# Side-chain swaps in a nanobody against YabP

A phenylalanine on a β-strand, followed directly by two acidic residues, marked the site at which a nanobody was modelled against YabP, a sporulation protein from Bacillota. Every structure and effect on binding described here was computed rather than measured.

Target sequence: MYDEKREEKSPSSAKSPHILTLENRHQLRATGVSNVDSFDEQTVVVYTSLGQLVVRGEELQIEKLNVETGELTLTGTVASMTYVGDEKRGRPLSRLFR

Starting nanobody: QVQLVESGGGLVQPGGSLRLSCAASGFEFSVYRMNWYRQVPGQGLEWVTSISEDGRTRYADSVKGRFTVSRDNPKSTVSLQMNSLKPEDTGVYYCMAQQRGYFGGVHWGQGTQVTVSS

Residues are numbered sequentially along each chain, without an antibody numbering scheme. In the starting model, the binder's CDR3 loop lay against target Phe39, Asp40, Thr43 and Val45, while binder Arg33 and Arg100 formed salt bridges with target Glu41. The binder's framework met a second target strand, running from Gln61 to Leu65. Each mutant was made from, and compared with, the best design so far, called the parent.

Mutant 1. The swap Phe103→Pro replaced a CDR3 ring that rested on target Thr43 and Val45. Predicted binding stayed about level, and the parent was kept. The mutant could not be placed reliably on the target, so its contacts offered no explanation.

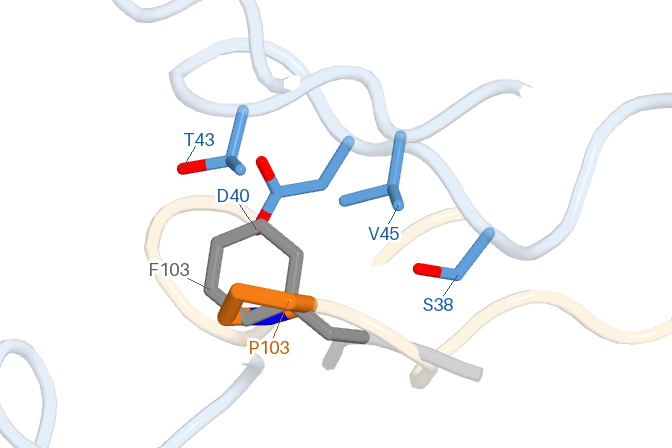
Phe103→Pro beside target Ser38, Asp40, Thr43 and Val45, with the old side chain gray, the new one orange and target residues blue. Dashes in these pictures mark polar contacts in a single prediction; the text follows the consensus of the predictions, so the two can differ.

Mutant 2. Val106→Asn altered a CDR3 residue that only grazed target Phe39. With this swap the nanobody was predicted to bind far better, and it became the parent. Asn106 made a hydrogen bond to the backbone of Phe39. Its amide probably satisfied an exposed polar group on the strand, which valine's hydrocarbon side chain could not do.

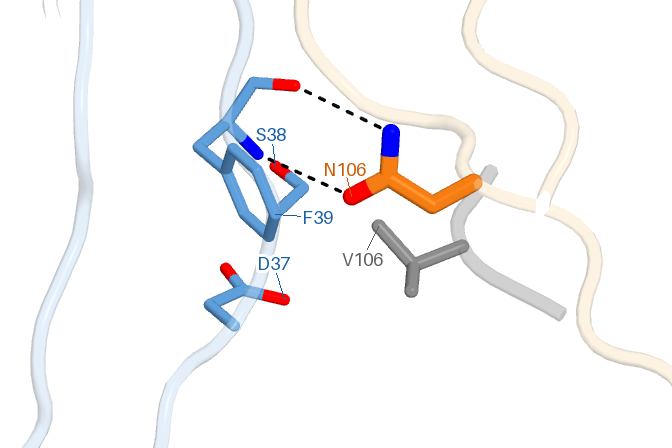
Val106→Asn beside target Asp37, Ser38 and Phe39.

Mutant 3. Arg58→Tyr/Asn106→Phe changed a CDR2 residue that brushed target Glu59 and Gln61, together with the asparagine bonded to target Phe39. The mutant was predicted to lose much affinity and was dropped. No dependable pose emerged. A phenyl ring cannot replace the amide's hydrogen bond, a plausible cause, although the two swaps were not separated.

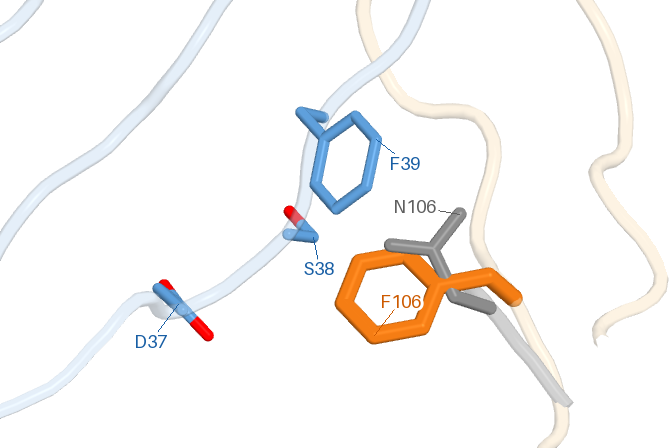
Asn106→Phe, with the mutant laid onto the earlier design's pose, beside target Asp37, Ser38 and Phe39.

Mutant 4. Gln98→Ser/Tyr102→His changed two CDR3 residues. Gln98 had lain against target Phe39 and Asp40 and bonded to the Phe39 backbone, whereas Tyr102 scarcely reached Asp40. Modelling suggested that the pair hindered recognition, so the parent stood. His102 bonded to Asp40 through its backbone, but Ser98 held no steady contact. Serine may have been too short, though either swap could have contributed.

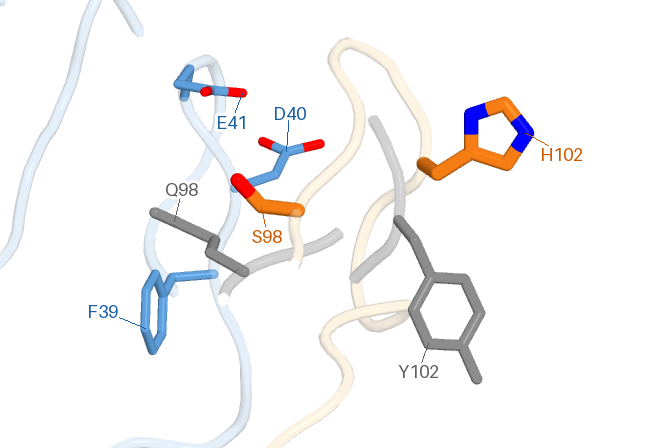
Gln98→Ser/Tyr102→His beside target Phe39, Asp40 and Glu41.

Mutant 5. Phe103→Lys put a flexible, charged side chain in place of the ring on target Thr43 and Val45. Predicted binding rose, and the swap was carried forward with Asn106. Lys103 only skimmed the target's last residue, Arg98, while binder Tyr102 gained packing against target Phe39 and binder Gln98 lost it. The benefit may therefore have come from a resettling of the loop more than from lysine's own contact.

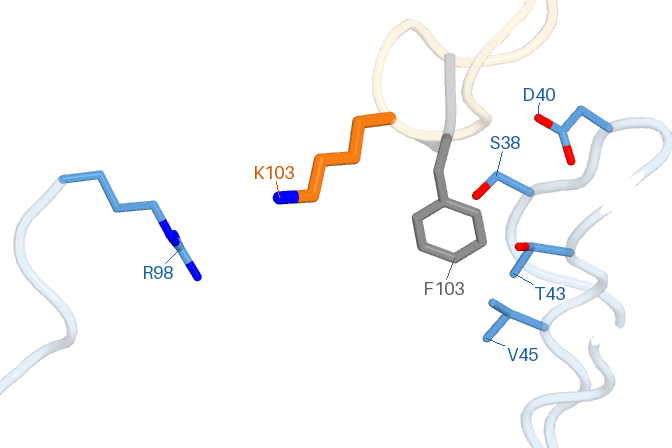
Phe103→Lys beside target Ser38, Asp40, Thr43, Val45 and Arg98.

Mutant 6. Tyr102→His altered a residue that now covered target Ser38, Phe39, Asp40, Thr43 and Val45, with its backbone bonded to Asp40. The nanobody was expected to bind worse, and the parent was retained. His102 packed against Asp40 alone. In this loop, the smaller, more polar ring apparently left bare a surface that tyrosine had covered.

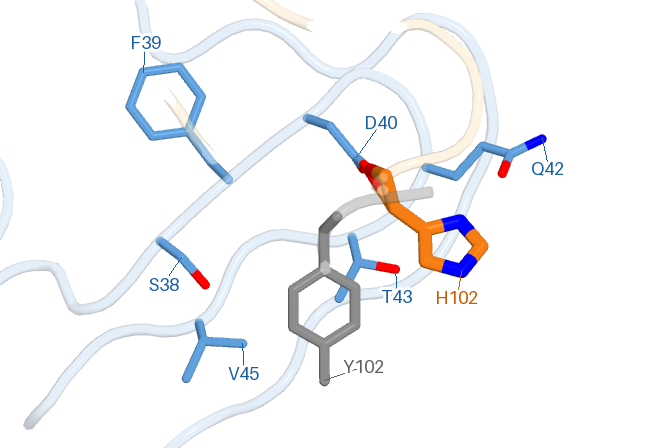
Tyr102→His beside target Ser38, Phe39, Asp40, Gln42, Thr43 and Val45.

Mutant 7. Tyr102→His/Lys103→Pro replaced both the broadly packed tyrosine and the lysine near target Arg98. The mutant was predicted to gain affinity and became the parent. Pro103 covered target Ser38, Phe39, Asp40 and Thr43 and made a backbone-to-backbone hydrogen bond with Phe39, while the His102 backbone bonded to Asp40. Binder Arg100 gained packing against target Gln42, and Asn106 lost its packing against Phe39. Only the proline distinguished this design from mutant 6, so its rigid ring probably shaped the loop to fit the strand. The benefit seemed to depend on its neighbours, since proline had brought no gain in mutant 1.

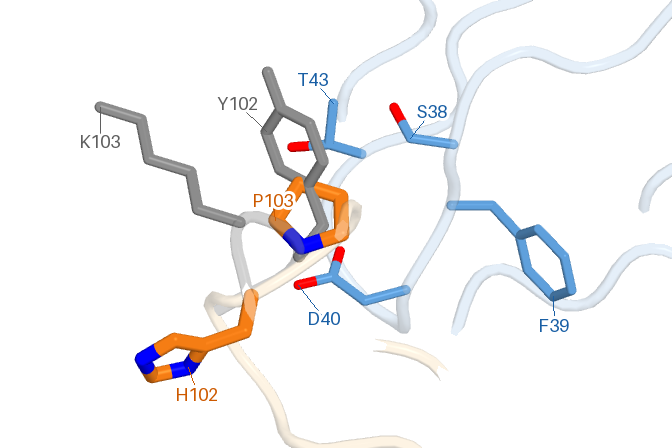
Tyr102→His/Lys103→Pro, with the old binder laid onto the new pose, beside target Ser38, Phe39, Asp40 and Thr43.

Mutant 8. Gly101→Thr added a branched side chain where the CDR3 backbone bonded to target Asp40. The model suggested that this greatly hindered recognition, and glycine stayed. Thr101 lost the bond and merely brushed Asp40 and Gln42. Binder Arg100, Pro103 and Trp108 lost their packing against target Gln42, Thr43 and Phe39, respectively, although binder Gln98 regained Phe39. Glycine probably allowed a turn that threonine could not comfortably adopt.

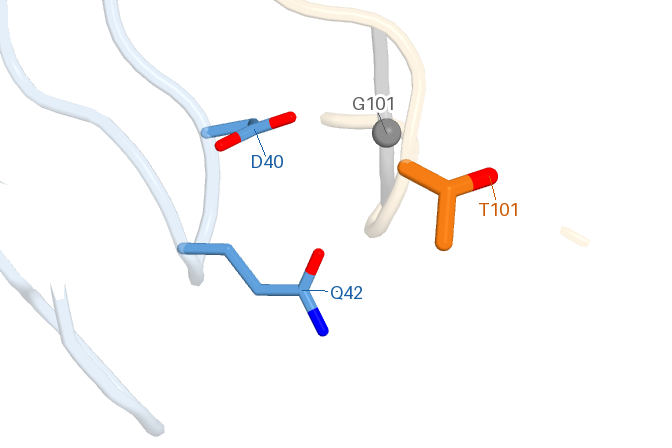
Gly101→Thr beside target Asp40 and Gln42.

Mutant 9. Gln98→Leu/Pro103→Val replaced the glutamine against target Asp40 and the proline seated on the Phe39 strand. Computed binding dropped sharply, and neither swap was kept. The pose shifted, with Leu98 against target Phe39 and Asp40 and Val103 against Ser38 and Val45. The backbone bond from position 103 disappeared, as did packing by binder Arg100 and Trp108. Losing proline's constraint may have mattered, but the swaps were not tested singly.

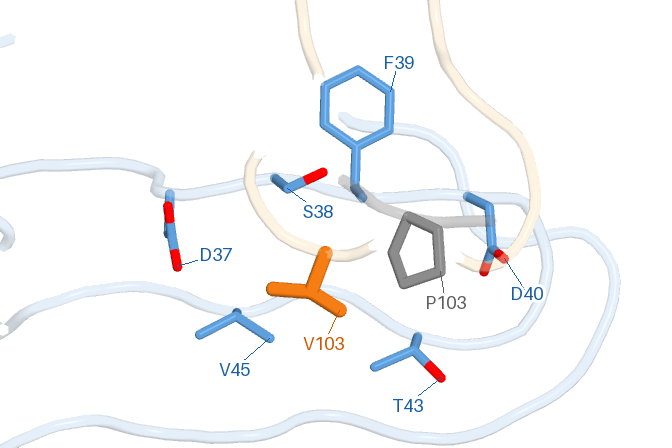
Pro103→Val beside target Asp37, Ser38, Phe39, Asp40, Thr43 and Val45.

Mutant 10. Gln99→Phe changed a CDR3 residue in marginal contact with target Asp40. The nanobody was predicted to bind worse, so glutamine was retained. Phe99 engaged Asp40 no more closely, and neighbouring Arg100 lost its packing against target Gln42. The ring seemed to disturb the loop without finding a surface of its own.

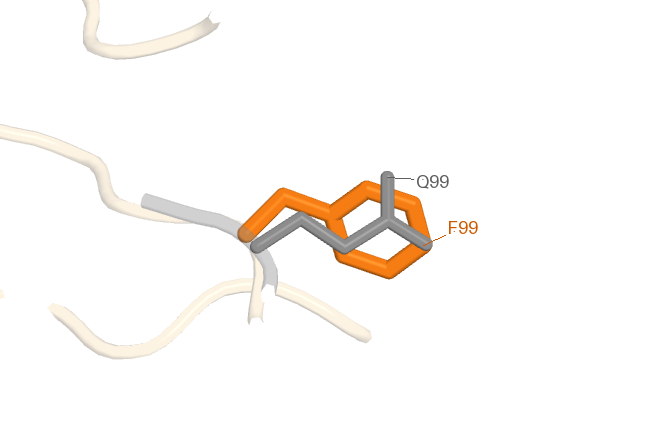
Gln99→Phe, with no target residue close enough to be drawn.

Mutant 11. Arg100→Tyr/Pro103→Leu replaced the arginine resting on target Gln42 and the proline bonded to target Phe39. A large loss of affinity was predicted, and the parent stood. Tyr100 both packed against and hydrogen-bonded to Gln42. Leu103 still met target Ser38, Phe39 and Thr43 but lacked the backbone bond and the Asp40 contact. Those losses may have outweighed the new bond, though this pair alone could not apportion the effect.

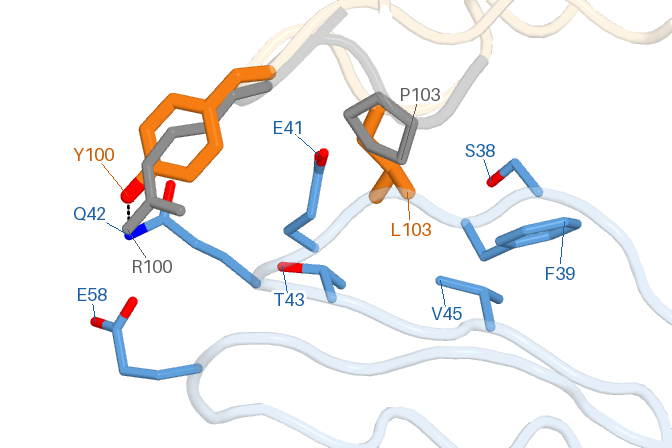
Arg100→Tyr/Pro103→Leu beside target residues including Ser38, Phe39, Gln42 and Thr43.

Mutant 12. Arg58→Gln/Gly104→Thr altered a CDR2 residue lightly touching target Glu59, Gln61 and Thr75, and a CDR3 residue grazing target Ser38. Modelling suggested little effect on recognition, and the parent was kept. Gln58 had no steady contact, and Thr104 still only grazed Ser38. Both positions appeared peripheral to the interface.

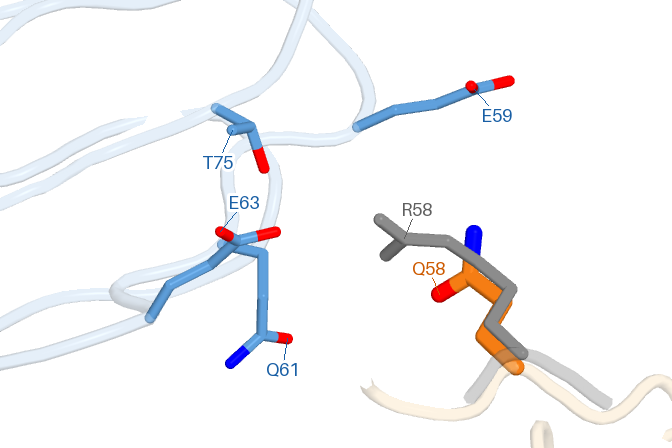
Arg58→Gln beside target Glu59, Gln61, Glu63 and Thr75.

Mutant 13. Arg33→Gly removed the CDR1 side chain that lay against target Glu41 and formed a salt bridge with it. Predicted binding fell steeply, and arginine stayed. Gly33 made no lasting contact and the pose shifted, with binder Gln98 now packing against target Phe39. The charge pair had probably helped to fix the nanobody's orientation.

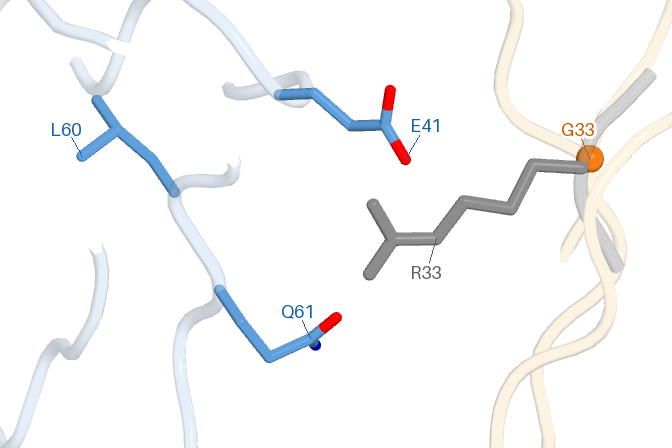
Arg33→Gly beside target Glu41, Leu60 and Gln61.

Mutant 14. Asn35→Ser shortened a CDR1 residue that only just reached target Gln61. The nanobody was expected to bind worse, and the swap was discarded. Ser35 held no steady contact, while binder Tyr37 and Gln98 gained packing against target Phe39. These contacts did not readily explain the decline.

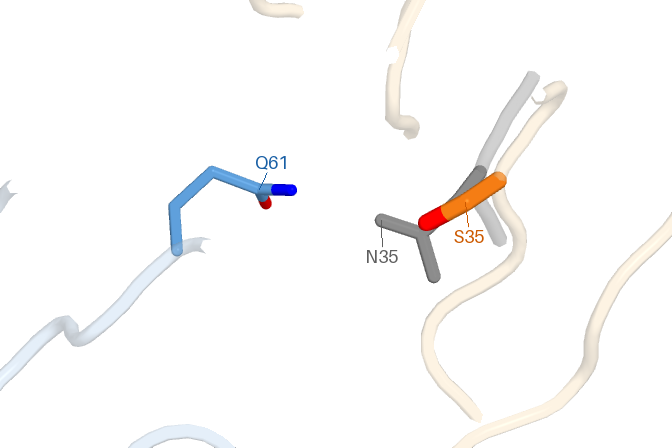
Asn35→Ser beside target Gln61.

Mutant 15. Arg33→Asn/Asn106→Lys changed the partner of target Glu41 and the amide bonded to the backbone of target Phe39. The mutant was predicted to lose much of the parent's affinity and was set aside. It yielded no trustworthy pose. Neutral asparagine could not keep the salt bridge, and lysine was probably a poor fit for the backbone bond, but their separate effects remained unknown.

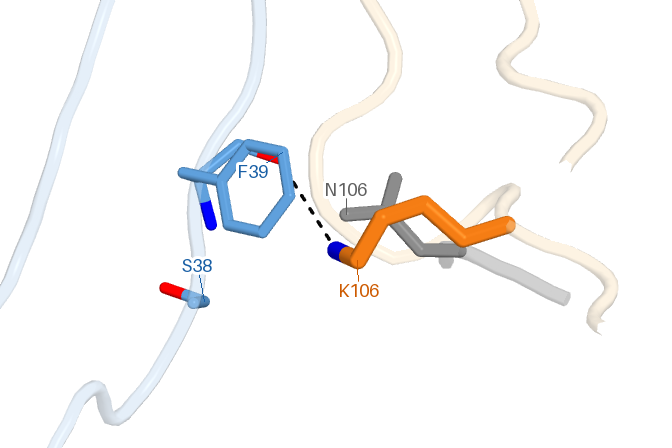
Asn106→Lys beside target Ser38 and Phe39.

Mutant 16. Pro103→Leu, made alone, replaced the residue covering target Ser38, Phe39, Asp40 and Thr43 and bonded to the Phe39 backbone. The model suggested that recognition was strongly hindered, and proline was retained. Leu103 packed against the same residues but lost the backbone bond, which pointed to loop geometry as proline's likely contribution. This swap could also have accounted for the result of mutant 11.

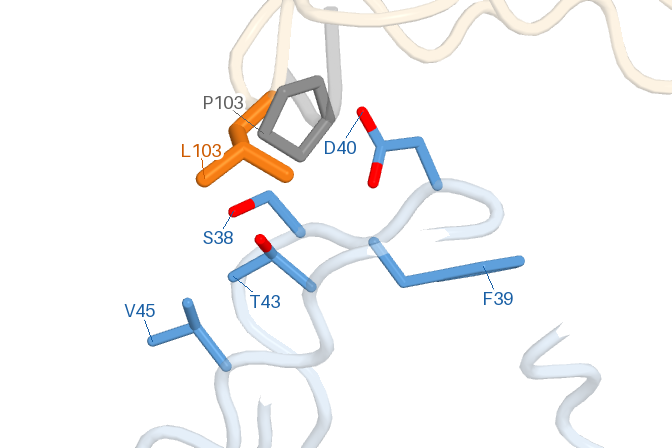
Pro103→Leu beside target Ser38, Phe39, Asp40, Thr43 and Val45.

The best design overall was mutant 7, which differed from the start by Tyr102→His/Phe103→Pro/Val106→Asn. It was predicted to bind far better than the starting nanobody, and its interface was modelled with confidence.

Final nanobody: QVQLVESGGGLVQPGGSLRLSCAASGFEFSVYRMNWYRQVPGQGLEWVTSISEDGRTRYADSVKGRFTVSRDNPKSTVSLQMNSLKPEDTGVYYCMAQQRGHPGGNHWGQGTQVTVSS

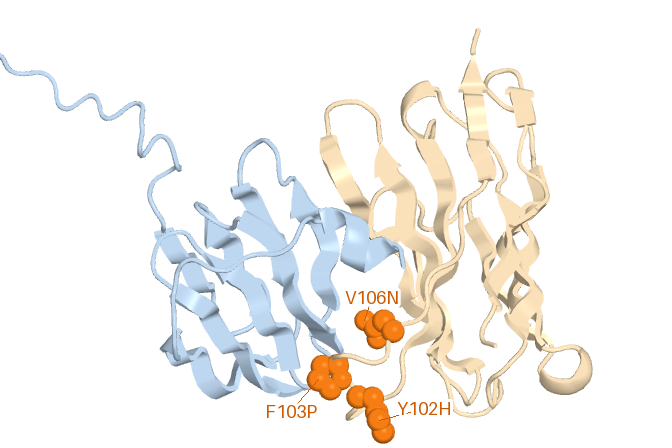
The whole final complex, with the target pale blue, the binder pale orange and the side chains that differ from the start as orange spheres.

Against this target, the predictions favoured a CDR3 shaped to hydrogen-bond along the strand carrying Phe39 and Asp40. That meant a short amide at binder position 106, glycine at 101 and proline at 103, with histidine at 102 favoured only alongside that proline. Binder Met96 and Trp108 supplied hydrophobic packing against Phe39, while Gln98 and Arg100 rested on target Asp40 and Gln42. A long, positive side chain at binder position 33 suited target Glu41. On the second strand, binder Tyr37, Leu45, Trp47 and Ser50 hydrogen-bonded to target Gln61 and the backbone beyond it, although none of these was varied.

The predictions disfavoured removing Arg33, shortening Asn35, placing phenylalanine at 99 or threonine at 101, and exchanging Pro103 for a larger aliphatic residue. Replacements of Gln98 or Asn106 also fared poorly, though only paired swaps tested them. On the whole, the models favoured preserving backbone hydrogen bonds and the salt bridge over adding hydrophobic bulk.